The target is a DUF2059 domain-containing protein from Rhodobacterales, or possibly one domain of it. Its binding site is a largely helical surface rich in methionine, with aromatic and polar side chains mixed in.

Target sequence: MTRYLAALVLAAALPAAAAAQEDVSELARDYVELPEVQTMMDEMFAPESMAQQFQSGLPPSVTLTDAQREEVGVILSEAMNGLRPEMEEVMITGSANHFTAAELQALIDFYSSEHGGAVMAKMQPFMQETMGTMMPRIQAQMQEVTPQLIEIIEGE

Starting design, a 67-residue minibinder: SVFSFLMSLSFIFQTFVRGLYDTAQLYKKADKSDDPEEKEKIIKKADKLLAKTMESAKKALEKLFNQ

Structure prediction before any mutation:
């Protein structure tokens, strides 16, 4: 009776810490490999998106022809997709370093749900619209406070 | 976060594209110059801007990928 109770207690005690540590690393990979996350990357590196990102780097007065956009988009899409495995490993490592297992599980649960997946899919157009509206206002405000910030940095 | 990483990458790329465009405009300006001395000055300026553009992108990508 006592021999079996001691074995049960020992068997229960040893694996908990190792399981928690492997949980963080596995959950970080599960998070990055979510279909919703993978679809976002597929769309970001698609030829049309890469062409738009290239156009956004040009002065507003410069507009690519349809032929130029197609050529640029294909070239850049292929280049970025070549880097994608390395980008994913960087994101997995970063996620494991910055989030707990519980936080990663919450991210997975949310973004794999009906409403979380819908939110993820809408985040890029939301950011583009809100940042496009606010960037001029933020720039104007930063110009207004710049003399005070310079005085702090220079004031010794 | 995955979203923050991807947005940072897009911003680095767009900044790089602007540097390439500005460099290309300087080379075009040099090609239109009839003065050999002025042409050489503009080419040197373009070469410096290109080098800075490449190095800035390299450093930004190193920070992003090594975090």
């Amino acid at each position: 009776m006592t021999r079996y109770l001691a074995a049960l207690v020992l068997a229960a005690a040893l694996p908990a810490a190792a399981a928690a540590q492997e949980d963080v690393s596995e959950l970080a990979r599960d998070y990055v490999e979510l279909p919703e996350v993978q679809t976002m990357m597929d769309e970001m590196f698609a030829p049309e998106s890469m062409a738009q990102q290239f156009q956004s780097g040009l002065p507003p007065s410069v507009t690519l022809t349809d032929a130029q956009r197609e050529e640029v988009g294909v070239i850049l899409s292929e280049a970025m997709n070549g880097l994608r495995p390395e980008m994913e490993e960087v994101m997995i490592t970063g996620s494991a370093n910055h989030f707990t297992a519980a936080e990663l599980q919450a991210l997975i649960d949310f973004y794999s749900s009906e409403h979380g997946g819908a939110v993820m899919a809408k985040m890029q157009p939301f950011m583009q619209e809100t940042m496009g509206t606010m960037m001029p206002r933020i720039q104007a405000q930063m110009q207004e406070v710049t003399p005070q910030l310079i005085e702090i940095i220079e004031g010794e | 976060s995955v979203f923050s990483f991807l947005m940072s990458l897009s911003f680095i790329f767009q900044t790089f594209v602007r540097g390439l465009y500005d460099t290309a405009q300087l080379y075009k300006k040099a090609d239109k110059s009839d003065d050999p001395e002025e042409k050489e000055k503009i080419i040197k300026k373009a070469d410096k801007l290109l080098a800075k553009t490449m190095e800035s992108a390299k450093k930004a990508l190193e920070k992003l990928f090594n975090q």

At the start, the binder's first helix made most of the contacts, running from V2 beside the target's Y31 to Y21 beside its L58, P59 and V62. All structures and effects here were computed, with each mutant judged by comparing predicted interfaces, and nothing was measured.

The first mutant, K52L, ranked better than the starting design and became the running best. On the binder's second helix, K52 had no stable partner, while leucine just grazed the target's T146, I150 and I153. That mostly nonpolar patch probably suited leucine better than a charge. Elsewhere, binder R18 gained a hydrogen bond to target Q139.

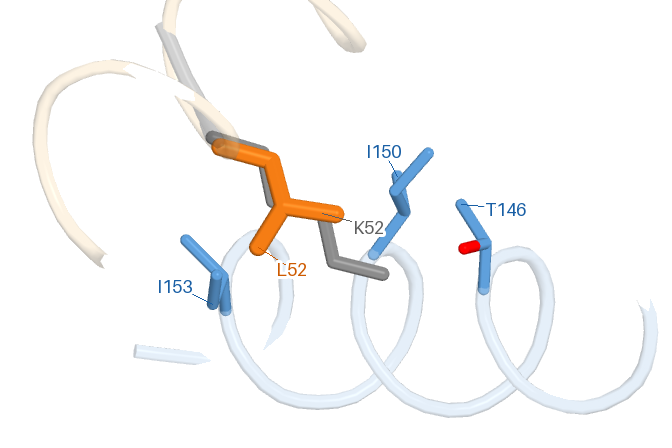
K52L near target T146, I150 and I153, with the old binder laid onto the new pose; the old side chain is gray, the new one orange and the target's residues blue. Dashes in these pictures mark polar contacts in a single prediction; the discussion ignores those that don't recur across predictions.

Combining F5W with R18K was predicted to weaken binding sharply, so neither was kept. In the first helix, tryptophan met the same target residues as phenylalanine (M87, V90 and M91), while lysine lost arginine's contact with P59 and its hydrogen bond to Q139. Either the extra bulk or the lost bond could have been responsible.

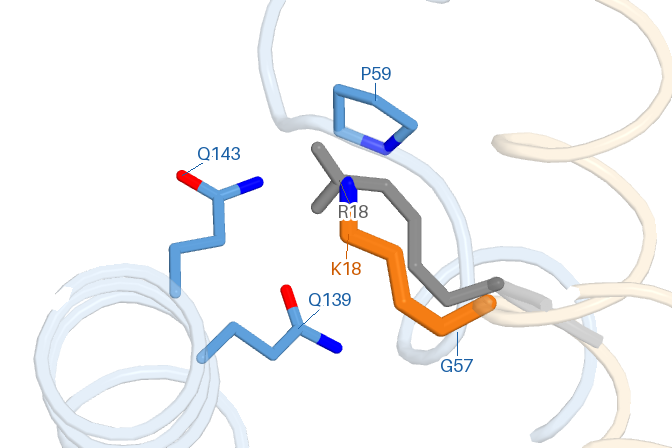
R18K with target G57, P59, Q139 and Q143.

K48I ranked worse than the running best. This second-helix lysine had touched the target's I150 and formed a salt bridge with E154. Isoleucine kept only I150, suggesting that the charge pair mattered more than added hydrophobicity.

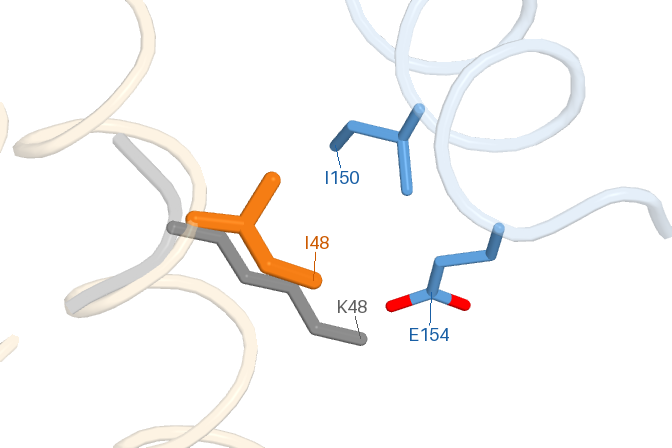
K48I beside target I150 and E154.

With R18F and F65S together, the modelled interface deteriorated. F18 lay against the target's Q139 and Q143 and made a backbone hydrogen bond with G57, but its ring could not replace arginine's hydrogen bond to Q139. Near the binder's C-terminus, the small, polar serine lost target V90. Both losses may have contributed.

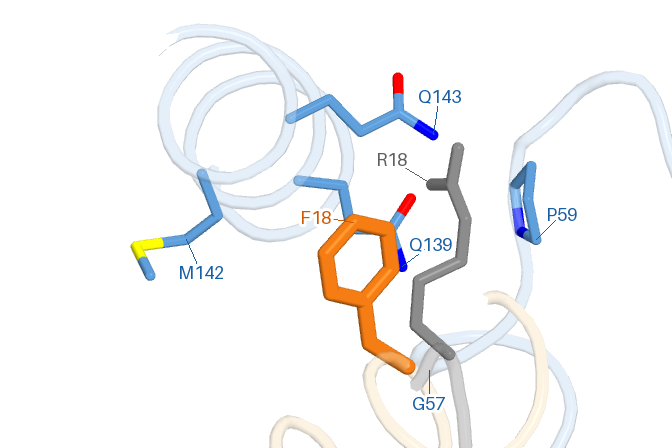
R18F among target G57, P59, Q139, M142 and Q143.

F5M was predicted to bind more weakly. Phenylalanine had spanned the target's M87, V90 and M91, whereas methionine reached only M91. A flexible chain apparently covered this patch less well than a flat ring.

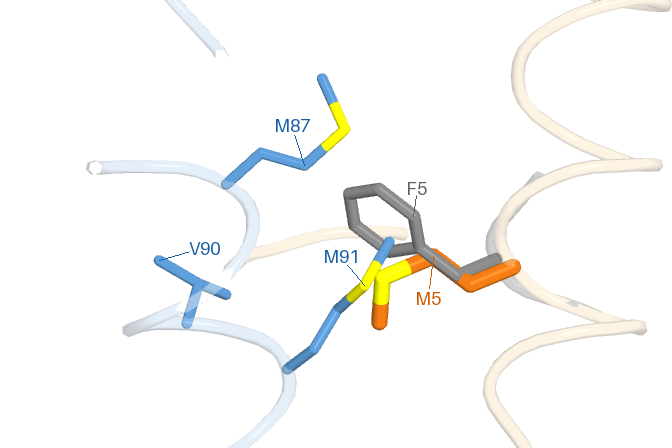
F5M facing target M87, V90 and M91.

The Q14F mutant ranked worse. Midway along the first helix, the ring kept the target's G57 and M135 but traded Q53 for S56. The hydrogen bonds from binder S10 to target Q53 and from binder R18 to target Q139 also vanished, so the ring may have disturbed its polar neighbors.

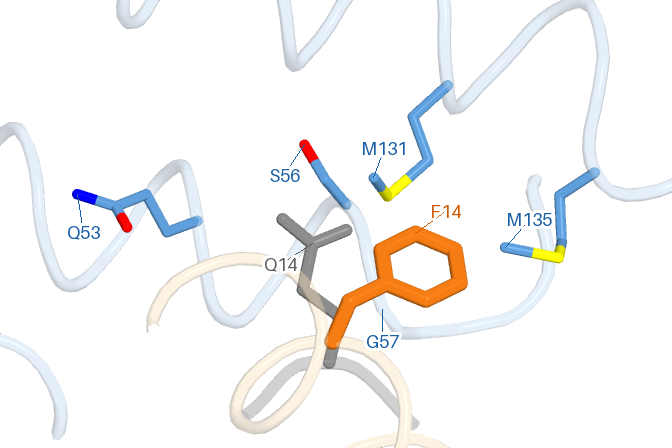
Q14F with target Q53, S56, G57, M131 and M135.

F3I left the ranking about the same and was not adopted. Near the binder's N-terminus, isoleucine retained the target's M123 and added M120, which suggested that an aromatic ring was dispensable here.

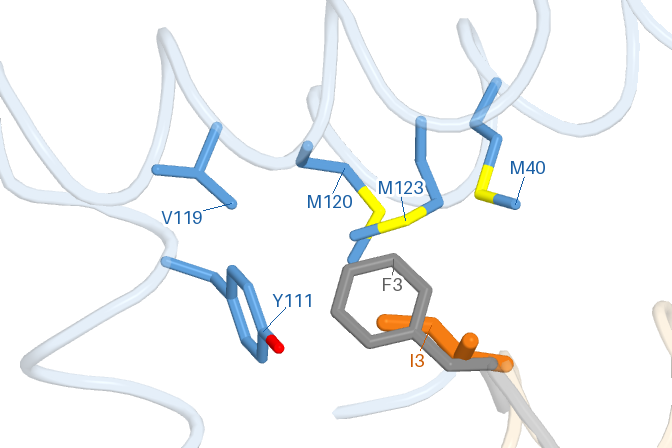
F3I near target M40, Y111, V119, M120 and M123.

Pairing F11L with F65Q was predicted to diminish binding. Binder F11 had rested against the target's M131, M135 and I138, none of which the shorter leucine held, and glutamine at 65 lost V90. The cost could not be divided between these two losses of nonpolar contact.

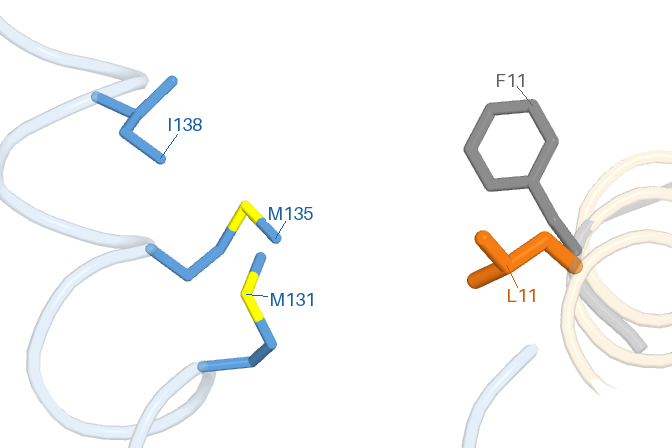
F11L opposite target M131, M135 and I138.

V17T with K48D ranked far worse. Threonine kept valine's target partners, F54, G57 and L58, but brought a hydroxyl into a nonpolar spot. Aspartate lost the salt bridge and put a negative charge near the target's acidic E154. Both substitutions were plausible liabilities.

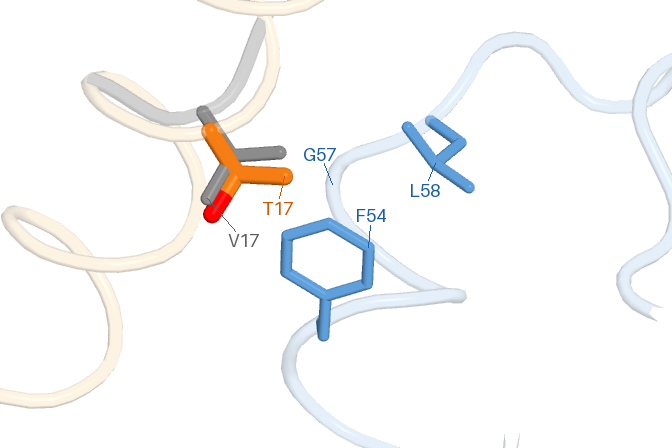
V17T against target F54, G57 and L58.

The modelled interface improved with M7F and S8T, and this mutant became the running best. Binder M7 had touched target M127, and phenylalanine extended that to M131. Position 8 had no lasting target contact as either residue. Aromatic packing against methionines was the likelier explanation, although neither substitution was tested alone.

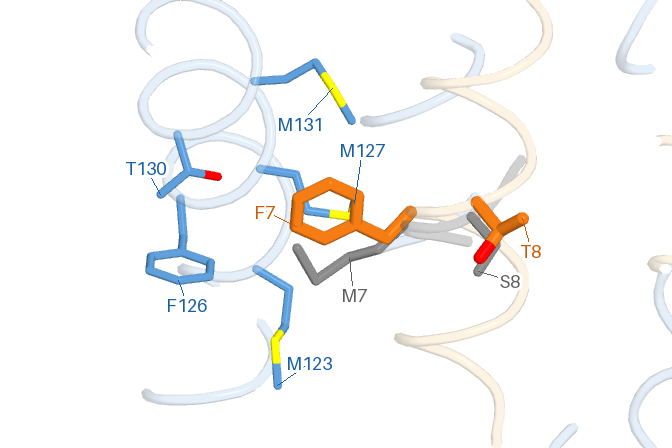
M7F and S8T with target M123, F126, M127, T130 and M131.

F3P plus D34K made no appreciable difference to predicted binding, and the running best stood. Proline held the target's M123 but gave up F126 and M127, while position 34, in the binder's loop, engaged the target neither before nor after. Proline is often tolerated in a helix's first turn, which may explain the lack of a penalty.

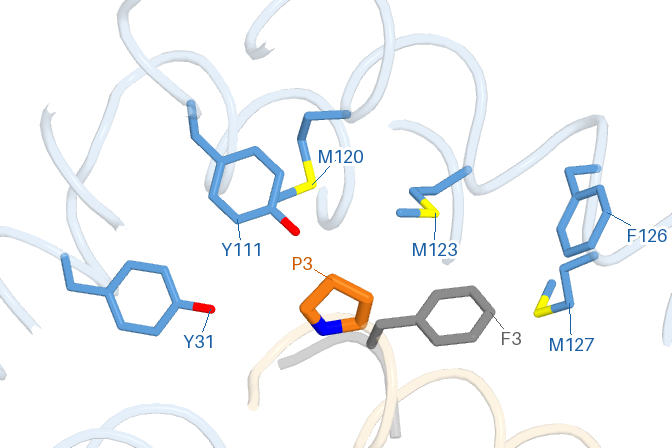
F3P near target Y31, Y111, M120, M123, F126 and M127.

Q14N was predicted to weaken binding. The shorter amide hydrogen-bonded to the target's S56 and touched M131, but lost Q53, G57 and M135. Given that phenylalanine had also ranked worse, the position seemed to need glutamine's combination of reach and polarity.

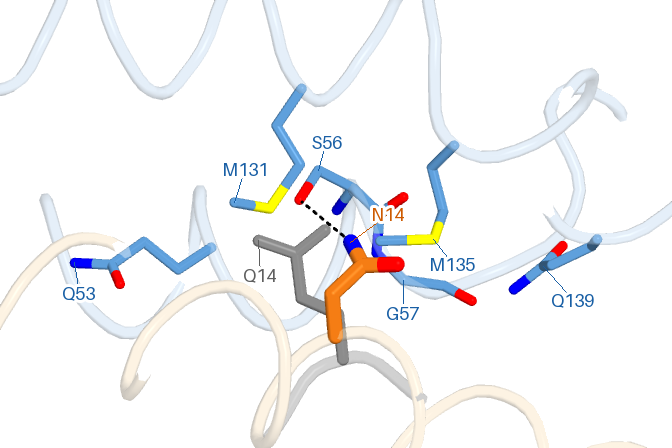
Q14N among target Q53, S56, G57, M131, M135 and Q139.

S10G ranked worse. Serine had hydrogen-bonded to the target's Q53, whereas glycine only brushed M131, and binder L6 and L9 both lost target F45. Besides removing the hydroxyl, glycine may have loosened the helix.

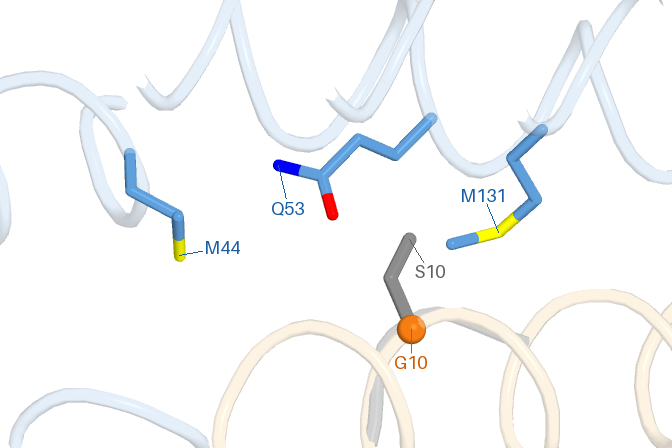
S10G with target M44, Q53 and M131.

When L6Y was combined with F11Q, the modelled interface deteriorated severely. Tyrosine exchanged the target's M40 for M87 and carried a hydroxyl into a hydrophobic cluster. Glutamine gave up M131, M135 and I138 for a glancing contact with Q128. Added polarity at either position could have done the damage.

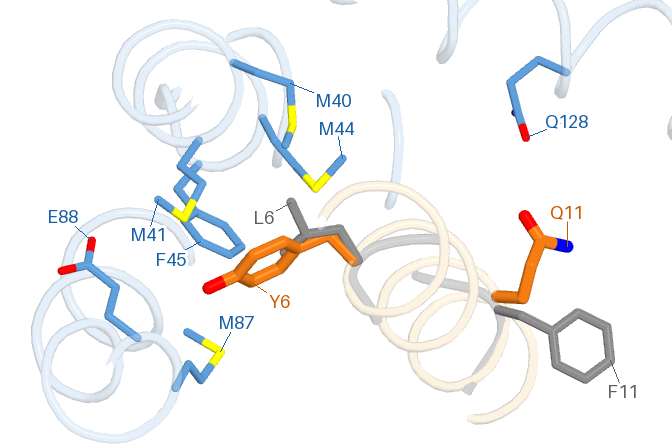
L6Y and F11Q with target M40, M41, M44, F45, M87, E88 and Q128.

The mutant carrying F7M and K48D was predicted to bind more weakly. Going back to methionine lost the target's M131, and aspartate again removed the salt bridge to E154. This fitted the earlier results at both positions without separating their effects.

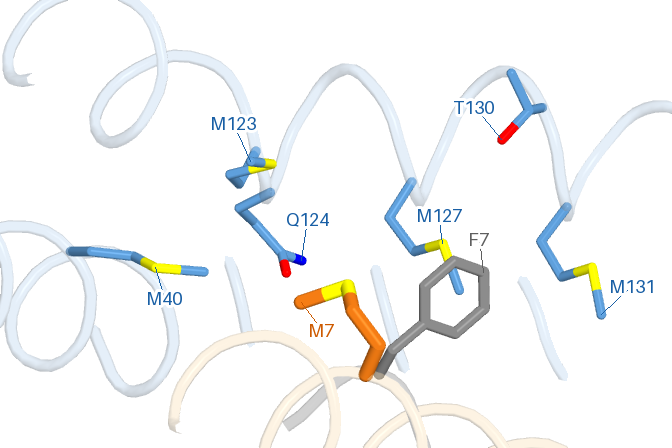
F7M beside target M40, M123, Q124, M127, T130 and M131.

F3P together with T15M was predicted to boost binding, and both entered the running best. In mid-helix, threonine had only skimmed the target's M135, while the longer methionine settled against M135 and Q139. Proline touched M120 and M123, and binder V2 gained a backbone hydrogen bond to target Y31. Since F3P had been neutral alongside D34K, T15M was the likelier contributor, though it was never tried alone.

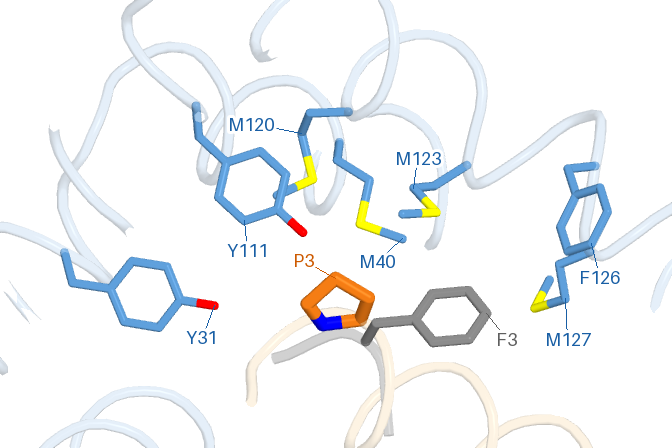
F3P with target Y31, M40, Y111, M120, M123, F126 and M127.

E37K with F65M ranked about level with the running best and was not carried forward. Position 37, in the second helix, stayed clear of the target. Methionine at 65 lost target M87 but kept V90, the nonpolar contact that serine and glutamine had both dropped.

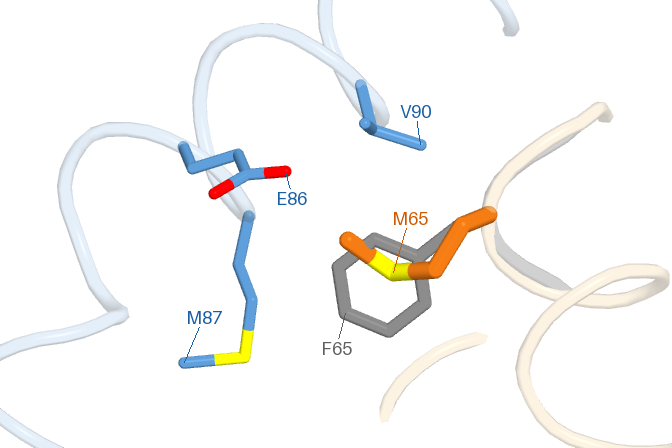
F65M near target E86, M87 and V90.

L9W and R18Q together were predicted to diminish binding. Tryptophan added the target's M44, M50 and M87 to leucine's F45 and M80, but binder F11 lost target M135 and I138, perhaps because the bulk shifted the helix. Glutamine at 18 made a backbone hydrogen bond with target G57 but lost P59 and the hydrogen bond to Q139. A wider footprint at one position did not guarantee a better interface.

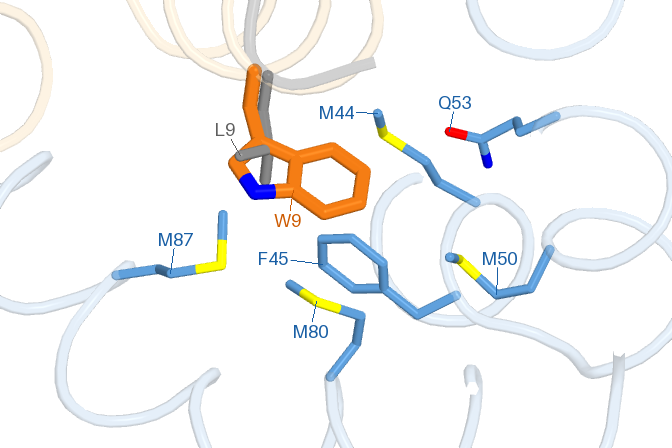
L9W among target M44, F45, M50, Q53, M80 and M87.

V17N on its own ranked far worse. Valine had nestled against the target's F54, G57 and L58, and asparagine retained only F54. As with threonine, a polar group seemed poorly suited to this nonpolar spot.

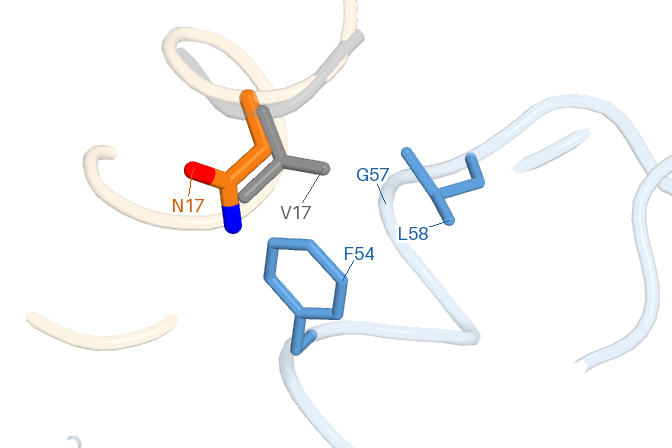
V17N facing target F54, G57 and L58.

The best design overall therefore carried F3P, M7F, S8T, T15M and K52L. It ranked far better than the start, and its interface was predicted with confidence.

Final sequence: SVPSFLFTLSFIFQMFVRGLYDTAQLYKKADKSDDPEEKEKIIKKADKLLALTMESAKKALEKLFNQ

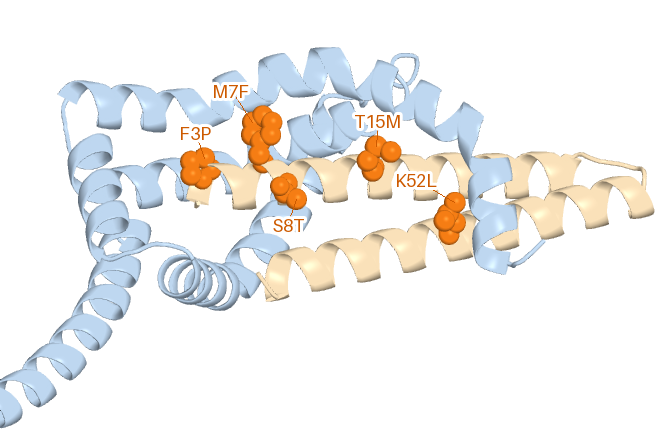
The whole final complex, with the target pale blue, the binder pale orange and the side chains that differ from the start as orange spheres.

For this target, the predictions favored a hydrophobic helix face with a few well-placed polar groups. On the binder, that meant phenylalanine at 5 against target M87, V90 and M91, and a small nonpolar valine at 17 against F54, G57 and L58. Mostly from paired substitutions, they also favored phenylalanines at 7 and 11 and methionine at 15 along the target's M127 to Q139 stretch, with leucines at 6 and 9 near its F45. Binder V2, F13 and Y21 contributed nonpolar contacts but were never varied.

The preferred polar residues were binder S10 and Q14 beside target Q53, K48 paired with target E154 and, less certainly, R18 bonded to target Q139. Leucine was favored over lysine at binder position 52, while 3 accepted isoleucine or proline and 65 appeared to accept methionine. The clearest things to avoid were a polar side chain at 17, glycine at 10, a shorter or aromatic residue at 14, methionine at 5 and loss of the positive charge at 48. Larger aromatics at 5, 6 or 9 and smaller side chains at 11 appeared only in double mutants that ranked worse, so they also warrant caution.